# Editing a minibinder against a galactitol-specific IIB component

The target is the galactitol-specific IIB component of a phosphotransferase system from Bacillota.

Target sequence: MKILTVCGAGQGTSLLLKMNIQEIADELDLDVEVDNTSISTAKTANADLILAGEYHAENAEELEKPVITVEDFMDKEEIKHKLEEFLKKGE

Starting binder: SIKFTVKEVIKLFEKWDAKLANGDKEAANDVVKKLRQSDHPNVIKAADLLKFIVDGELPPGSAEVVELLLKIVKDLQ

Computed backbone of the complex, before any changes:
């Protein structure tokens, strides 16, 4: 499964999100590939799931892929819960 | 001055990033002004660099800004 974290023109916040998703995926023994990128690059990339902050959510919806909005990038329980809910819906 | 949490700094960086990507320089600079209210020297320094990006004096994606954000997150955790 390929996950992208997205940002606009700024630096570092999508990388923070990527790092925390990777830790959670390792804890859950999930086979995932996680990368961070810009929304413009994400338009031409392959991904199964997008994670983004609230300020990017509207633009991320234009990517026509499933989007999870994360309120607190440092809250591993929020991210874990939202990932588990997404995987549950895929059953 | 304001003692921002790590969550608040990340949210302000996200807001700045989204506003600038949408071409809203005024809203991006409002975030810079908010960040400059910080009591943390590295947050103030980061805010000044973010303003340079808005003004075209520093390219987007500057490693210096990324490194400052990571240092701020580590300091505030």
């Amino acid at each position: 499964m390929k996950i992208l974290t997205v940002c606009g023109a700024g630096q570092g916040t999508s990388l923070l999100l990527k790092m925390n998703i990777q830790e959670i995926a390792d804890e859950l023994d999930l086979d995932v590939e996680v990368d961070n990128t810009s929304i413009s690059t994400a338009k031409t990339a392959n991904a199964d799931l997008i994670l983004a902050g609230e300020y990017h959510a509207e633009n991320a919806e234009e990517l026509e892929k499933p989007v999870i909005t994360v309120e607190d990038f440092m809250d591993k329980e929020e991210i874990k819960h939202k990932l588990e809910e997404f995987l549950k819906k895929g059953e | 001055s304001i003692k921002f949490t790590v969550k608040e700094v990340i949210k302000l960086f996200e807001k700045w990033d989204a506003k600038l990507a949408n071409g809203d320089k005024e809203a991006a600079n409002d975030v810079v002004k908010k960040l400059r209210q910080s009591d943390h020297p590295n947050v103030i320094k980061a805010a000044d660099l973010l303003k340079f990006i808005v003004d075209g004096e520093l390219p987007p994606g500057s490693a210096e800004v990324v490194e400052l954000l990571l240092k701020i997150v580590k300091d505030l955790q």

Every structure and outcome here is a computed prediction, not a measurement.

## Trial 1: F to T at position 13, E to S at 14, S to Y at 62

Binder E14 rests against target T13 and F73, while binder F13 and S62 graze target T13 and Q11, respectively. What do these edits do?

Result: Computed binding goes down sharply. No reliable pose emerges, so the cause is unclear. The starting binder remains the parent sequence.

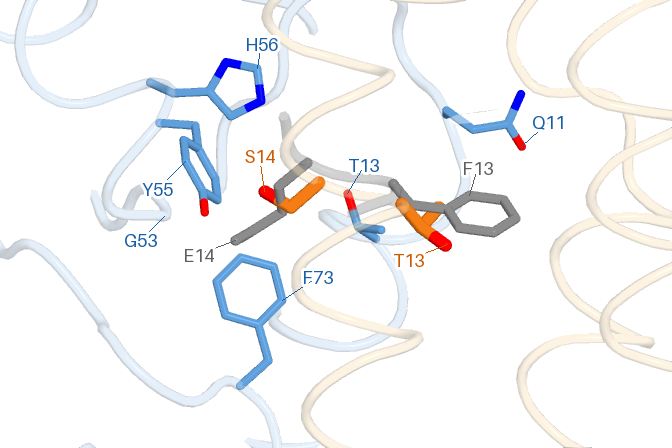
E14S and F13T near target T13, H56 and F73, with old side chains gray, new ones orange and target residues blue. Only one of the repeated predictions is pictured each time, with dashes for its possible hydrogen bonds; a bond that most other predictions lack is treated as absent in the text.

## Trial 2: V to Q at position 6, D to Q at 17, G to T at 61

Binder V6 touches target M74, and G61 brushes target A9 and Q11. Binder D17 hydrogen-bonds to target H56 and the backbone of G8, A9 and G10. How does the variant fare?

Result: Predicted affinity decreases greatly, with no dependable pose. Losing a carboxylate suited to backbone NH groups may contribute.

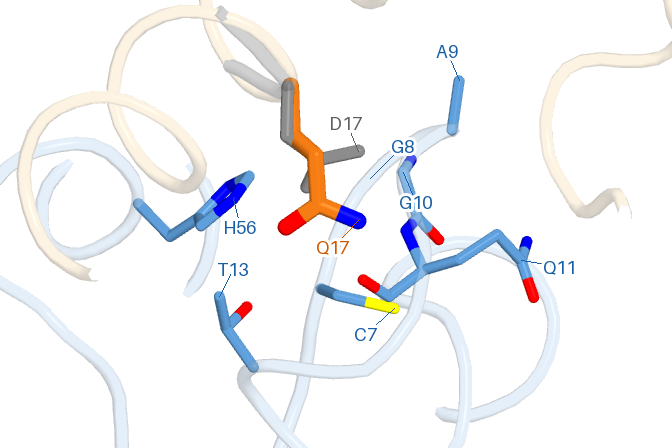
D17Q, overlaid on the earlier design's pose, near target G8, A9, G10 and H56.

## Trial 3: E to Y at position 14, V to L at 66

Binder E14 contacts target T13 and F73, and binder V66 meets target Q11. What comes of these bulkier replacements?

Result: The pair is predicted to be very harmful. Tyrosine may crowd the site, though the pose is too uncertain to tell.

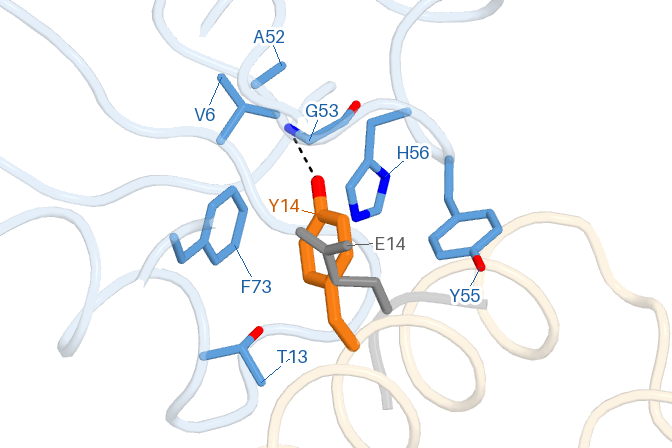
E14Y among target T13, Y55, H56 and F73.

## Trial 4: E to D at position 14

Binder E14 lies against target T13 and F73. What if it keeps its charge but loses one carbon?

Result: Computed binding goes up. D14 hydrogen-bonds to target T13 and H56, suggesting that the shorter chain places its carboxylate better. That apparently outweighs a lost hydrogen bond from binder K11 to the backbone of target E71. D14 joins the parent sequence.

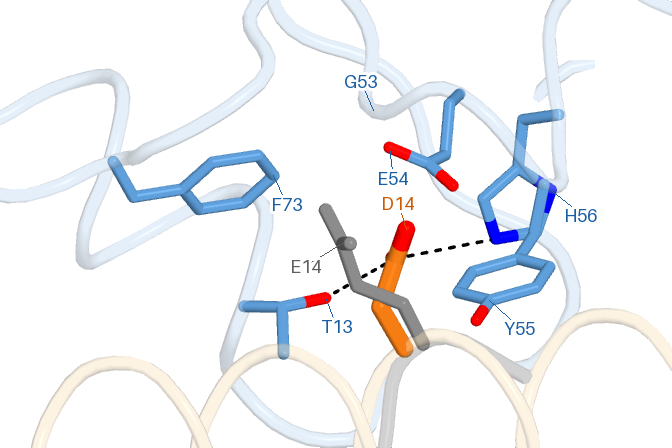
E14D beside target T13, H56 and F73.

## Trial 5: K to R at position 15, D to E at 17, V to W at 66

Binder K15 leans on target Y55, D17 bonds to target H56 and the G8 and A9 backbone, and V66 touches target Q11 and G12. What happens when all three grow?

Result: Predicted affinity decreases steeply. R15 stays on target Y55, but E17 trades its bonds for ones to target T13 and the Q11 backbone. W66 reaches target L15, L16 and M19, while binder L70 loses L16. Either rearrangement could be costly.

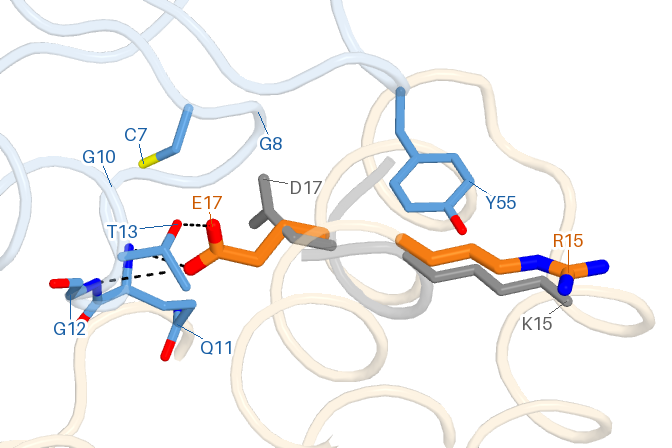
D17E and K15R with target G8, Q11, T13 and Y55.

## Trial 6: K to R at position 33

Binder K33, in helix 2, has no lasting contact with the target. Does arginine make a difference?

Result: The edit is predicted to be harmless. R33 also stays clear of the target, which probably explains why. The parent sequence keeps lysine.

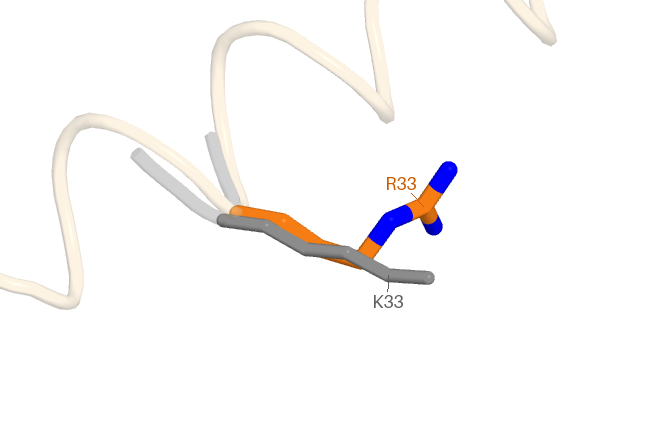
K33R, with no target residue near enough to draw.

## Trial 7: V to I at position 66, L to F at 69

In helix 4, binder V66 contacts target Q11 and G12, and L69 covers target G12, T13 and L16. How do larger hydrophobic residues fare?

Result: Predicted affinity increases. Both keep the same partners, while binder D14 gains contact with target Y55 and binder V65 with target Q11. The added bulk may fill the space over target G12, which has no side chain. Both edits are carried forward.

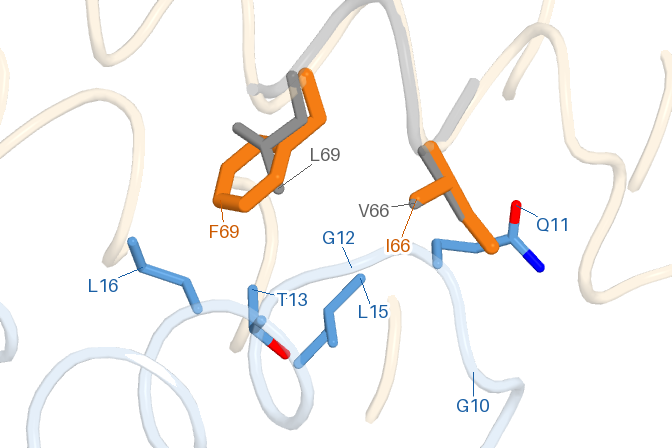
L69F and V66I against target Q11, G12, T13 and L16.

## Trial 8: S to D at position 62, V to T at 65, Q to A at 77

Binder S62 skims target Q11, V65 rests on it, and the terminal Q77 touches target M74. What follows from changing these edge positions?

Result: The set is predicted to be helpful. D62 and T65 make no persistent target contact, and A77 only grazes target M74. Binder D14 shifts its packing from target Y55 to T13, while binder W16 loses target Q11 and D17 stops packing on target A9. These contacts do not explain the gain. All three edits enter the parent sequence.

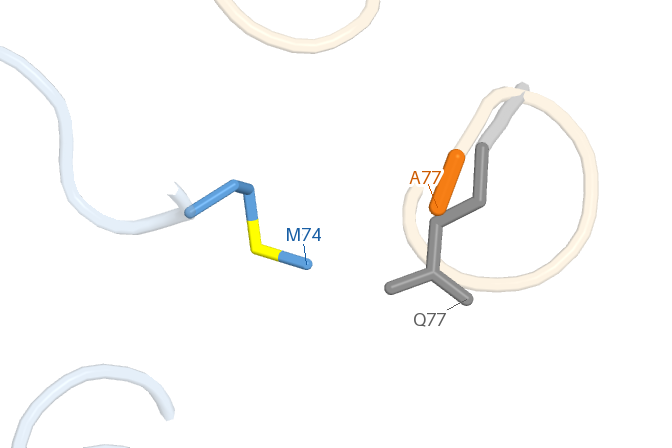
Q77A beside target M74.

## Trial 9: K to R at position 7, I to V at 66

Binder K7 forms a salt bridge with target E71 and touches D72, while binder I66 sits on target Q11. Are these similar residues interchangeable?

Result: Computed binding goes down. R7 bridges to target D72 instead, and binder K11 loses its own bridge to E71. V66 keeps target Q11, but binder V6 and L70 lose target M74 and L16, respectively. Altered charge pairing or looser packing could be responsible.

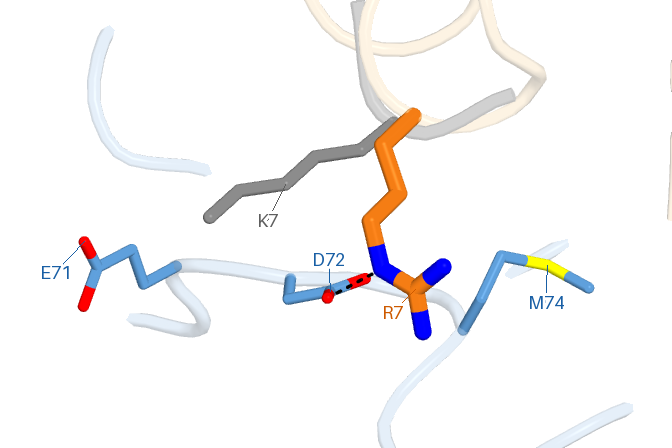
K7R near target E71, D72 and M74.

## Trial 10: D to A at position 17, I to V at 66

Binder D17 bonds to target H56 and the G8 and A9 backbone, and I66 contacts target Q11. What does trimming both do?

Result: Predicted affinity decreases dramatically. Both new residues only brush the target, and binder K7 and K11 lose their bridges to target E71. Trial 9 included V66 and fell less, which points toward the missing D17 hydrogen bonds without isolating them.

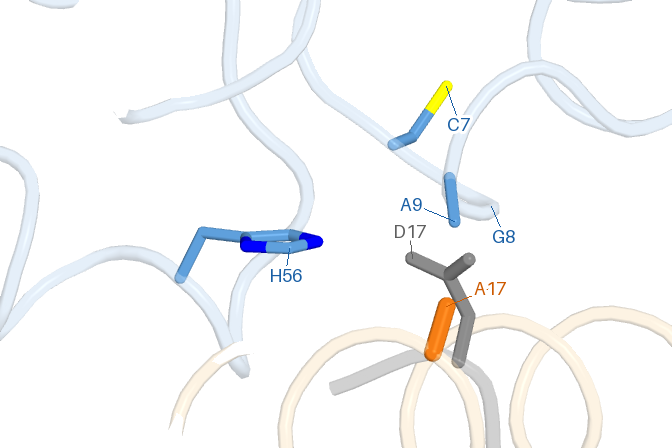
D17A facing target C7, G8, A9 and H56.

## Trial 11: V to A at position 6, V to I at 43, P to D at 60

Binder V6 meets target M74, V43 lies away from the interface, and P60 just reaches target A9. How does this combination do?

Result: It is predicted to be harmful. None of the new residues holds a target contact. Alanine may be too short for target M74, though the other edits could disturb the binder's shape.

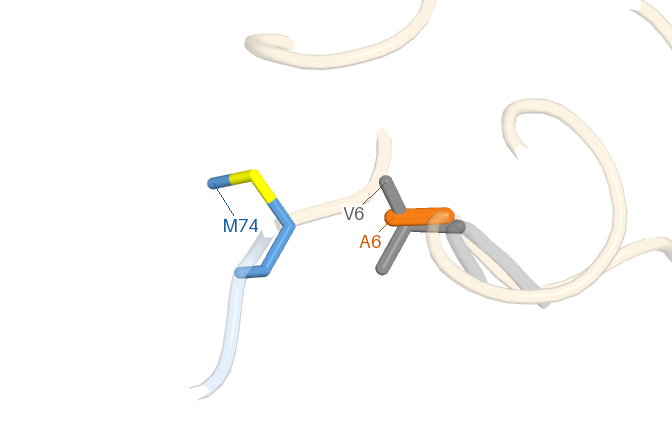
V6A opposite target M74.

## Trial 12: I to Y at position 10, D to K at 17

Binder I10 nestles against target L16, F73 and M74, and D17 bonds to target H56 and the G8 loop. What do a ring and a reversed charge bring?

Result: Computed binding goes far down, leaving no trustworthy pose. Lysine cannot accept hydrogen bonds as aspartate does, and tyrosine may be too bulky.

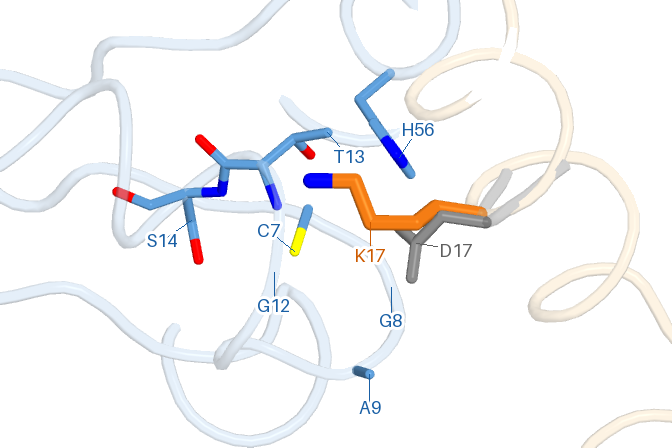
D17K, overlaid on the earlier design's pose, near target G8, A9 and H56.

## Trial 13: D to I at position 14, I to H at 66

Binder D14 hydrogen-bonds to target T13 and H56, and I66 rests on target Q11. What if polar and nonpolar character trade places?

Result: Predicted affinity decreases markedly, and the binder finds no convincing placement. Isoleucine cannot make the D14 bonds, a plausible cause, although histidine may contribute.

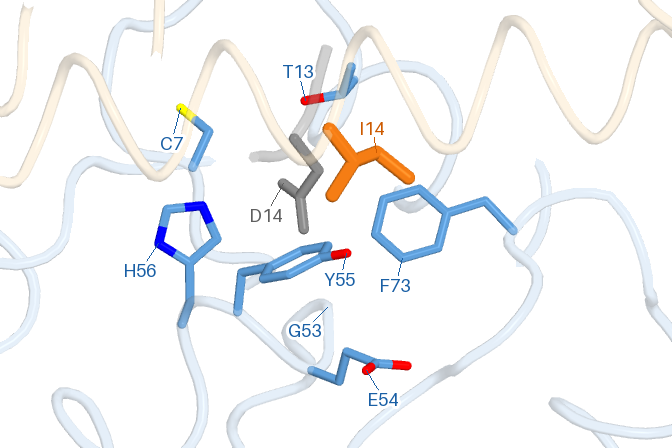
D14I among target T13, Y55, H56 and F73.

## Trial 14: L to D at position 70, V to S at 73

Binder L70 and V73 both touch target L16, and V73 also meets target M74. How do polar residues fare here?

Result: The edits are predicted to be severely harmful. Both positions lose their contacts, and binder K7 and K11 lose their bridges to target E71. Packing gained around target G8, A9 and Q11 apparently cannot make up for these losses.

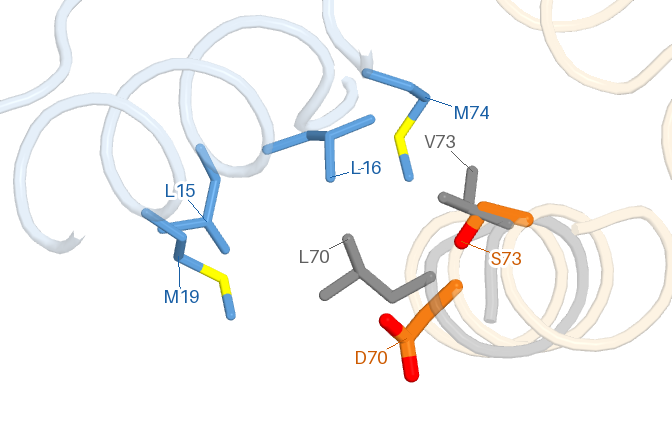
L70D and V73S near target L16 and M74.

## Trial 15: I to V at position 10

Binder I10 contacts target L16, F73 and M74. Does one methyl group matter?

Result: Computed binding holds about level. V10 keeps target L16 and F73, which seems sufficient, although it misses M74 and binder L70 loses L16. The parent sequence retains isoleucine.

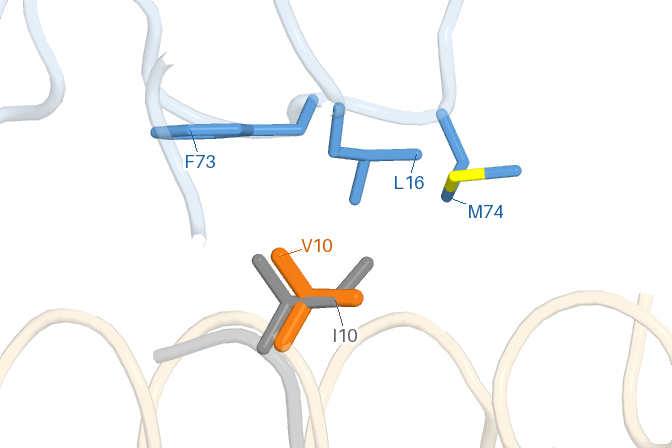
I10V against target L16, F73 and M74.

## Trial 16: I to L at position 66, L to F at 70

Binder I66 touches target Q11, and L70 touches target L16. What do other hydrophobic shapes do?

Result: The pair is predicted to be harmless, but is not adopted. L66 keeps target Q11 and F70 adds target L15, while binder F69 loses target T13, perhaps an even trade. Leucine's tolerance here suggests that Y14 was the bigger problem in trial 3.

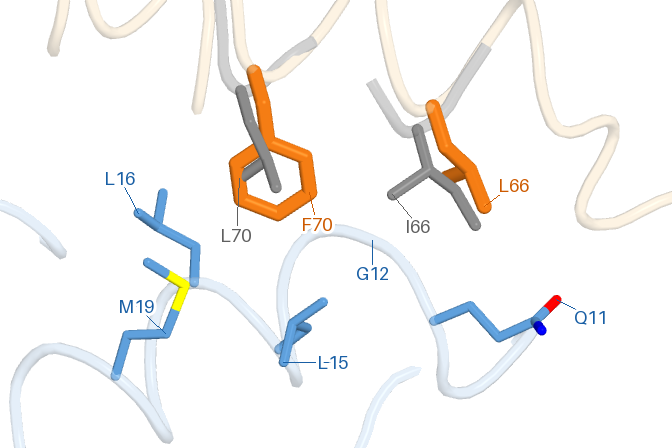
L70F and I66L with target Q11, L15 and L16.

## Trial 17: G to L at position 61, V to I at 73

Binder G61, in a loop, grazes target A9 and Q11, and V73 contacts target L16 and M74. What does extra bulk do?

Result: Computed binding goes down a long way. L61 reaches target A9 and I73 keeps its partners, but binder F69 loses target T13 and L16, and binder V6 loses target M74. The loop may need glycine's flexibility, or isoleucine may wedge the surfaces apart.

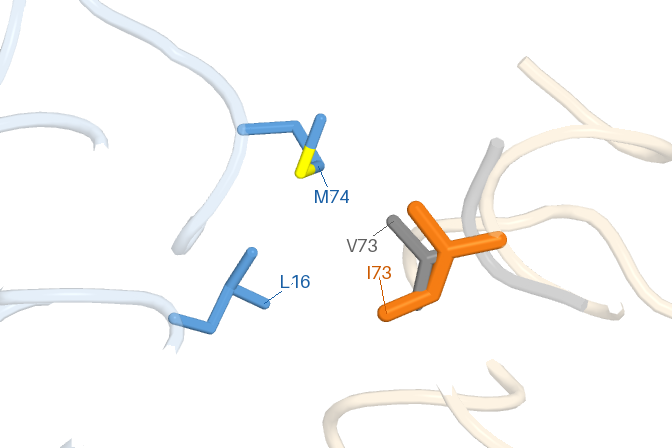
V73I beside target L16 and M74.

## Trial 18: K to L at position 15, N to D at 22

Binder K15 lies on target Y55, and N22 hydrogen-bonds to target N59. How does shifting the charge play out?

Result: Predicted affinity is essentially unchanged. L15 and D22 keep those contacts, suggesting that target Y55 needs only a hydrocarbon surface. The parent sequence stays as it is.

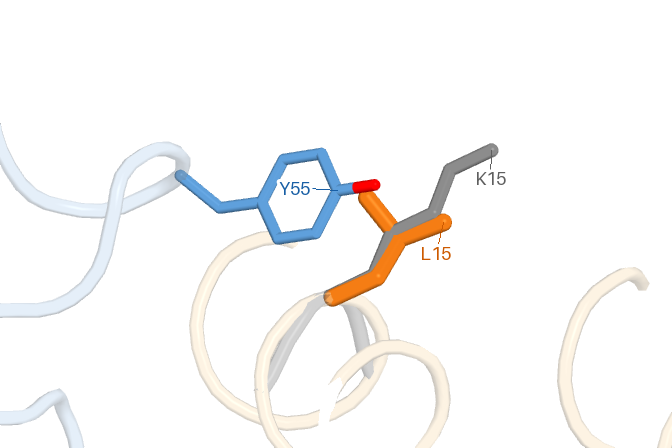
K15L against target Y55.

## Trial 19: K to V at position 7, K to H at 11, F to Y at 13

Binder K7 forms a salt bridge with target E71, K11 bridges to target E54 and E71, and F13 brushes target T13. What happens without the lysines?

Result: Predicted affinity decreases heavily. V7 touches target D72, H11 touches target E54 and bonds to the E71 backbone, and Y13 still only skims target T13. The lost salt bridges are the likeliest cause.

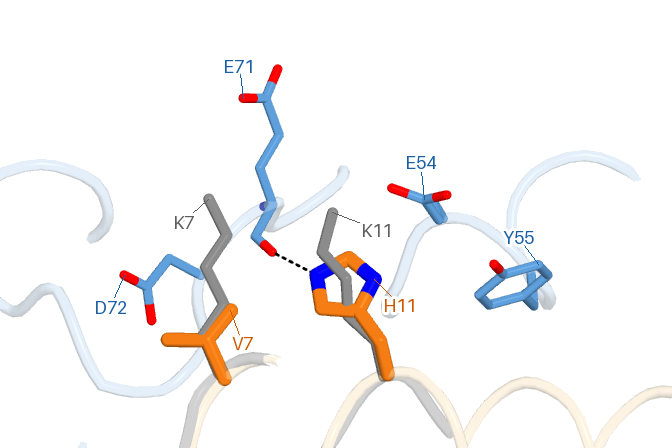
K11H and K7V near target E54, E71 and D72.

## The best design

The parent sequence from trial 8 is the overall best, with a confidently modelled interface and far higher predicted affinity than the start. It carries D14, D62, T65, I66, F69 and A77.

Final binder: SIKFTVKEVIKLFDKWDAKLANGDKEAANDVVKKLRQSDHPNVIKAADLLKFIVDGELPPGDAETIELFLKIVKDLA

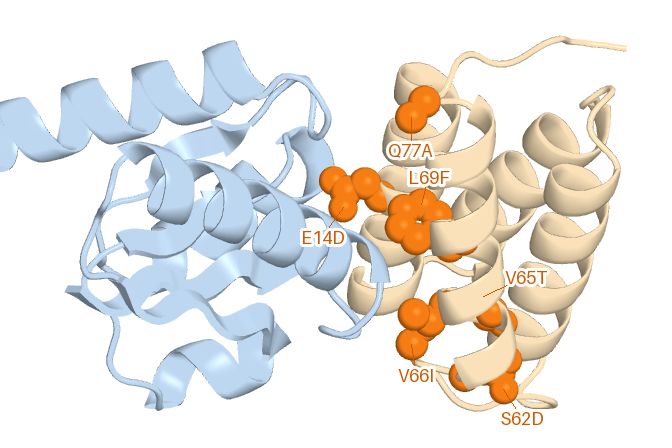
The final complex, with the target pale blue, the binder pale orange and side chains that differ from the start as orange spheres.

## What this target wants

The predictions favor short acidic side chains at binder positions 14 and 17, bonding to target T13, H56 and the G8 and A9 backbone. Aspartate at 14 is the only gain traced to a single edit. They also favor lysines at binder positions 7 and 11, facing target E54 and E71.

Hydrophobic binder residues at 6, 10, 69, 70 and 73 cover the patch around target L16, F73 and M74, with I66 alongside on target Q11. Binder positions 10, 15, 22, 66 and 70 allow some variation if their main contacts survive.

The predictions argue against replacing either aspartate, removing the lysines, making positions 70 and 73 polar, or enlarging 61 and 73 together. These cautions come from combined edits, so each position's share remains uncertain.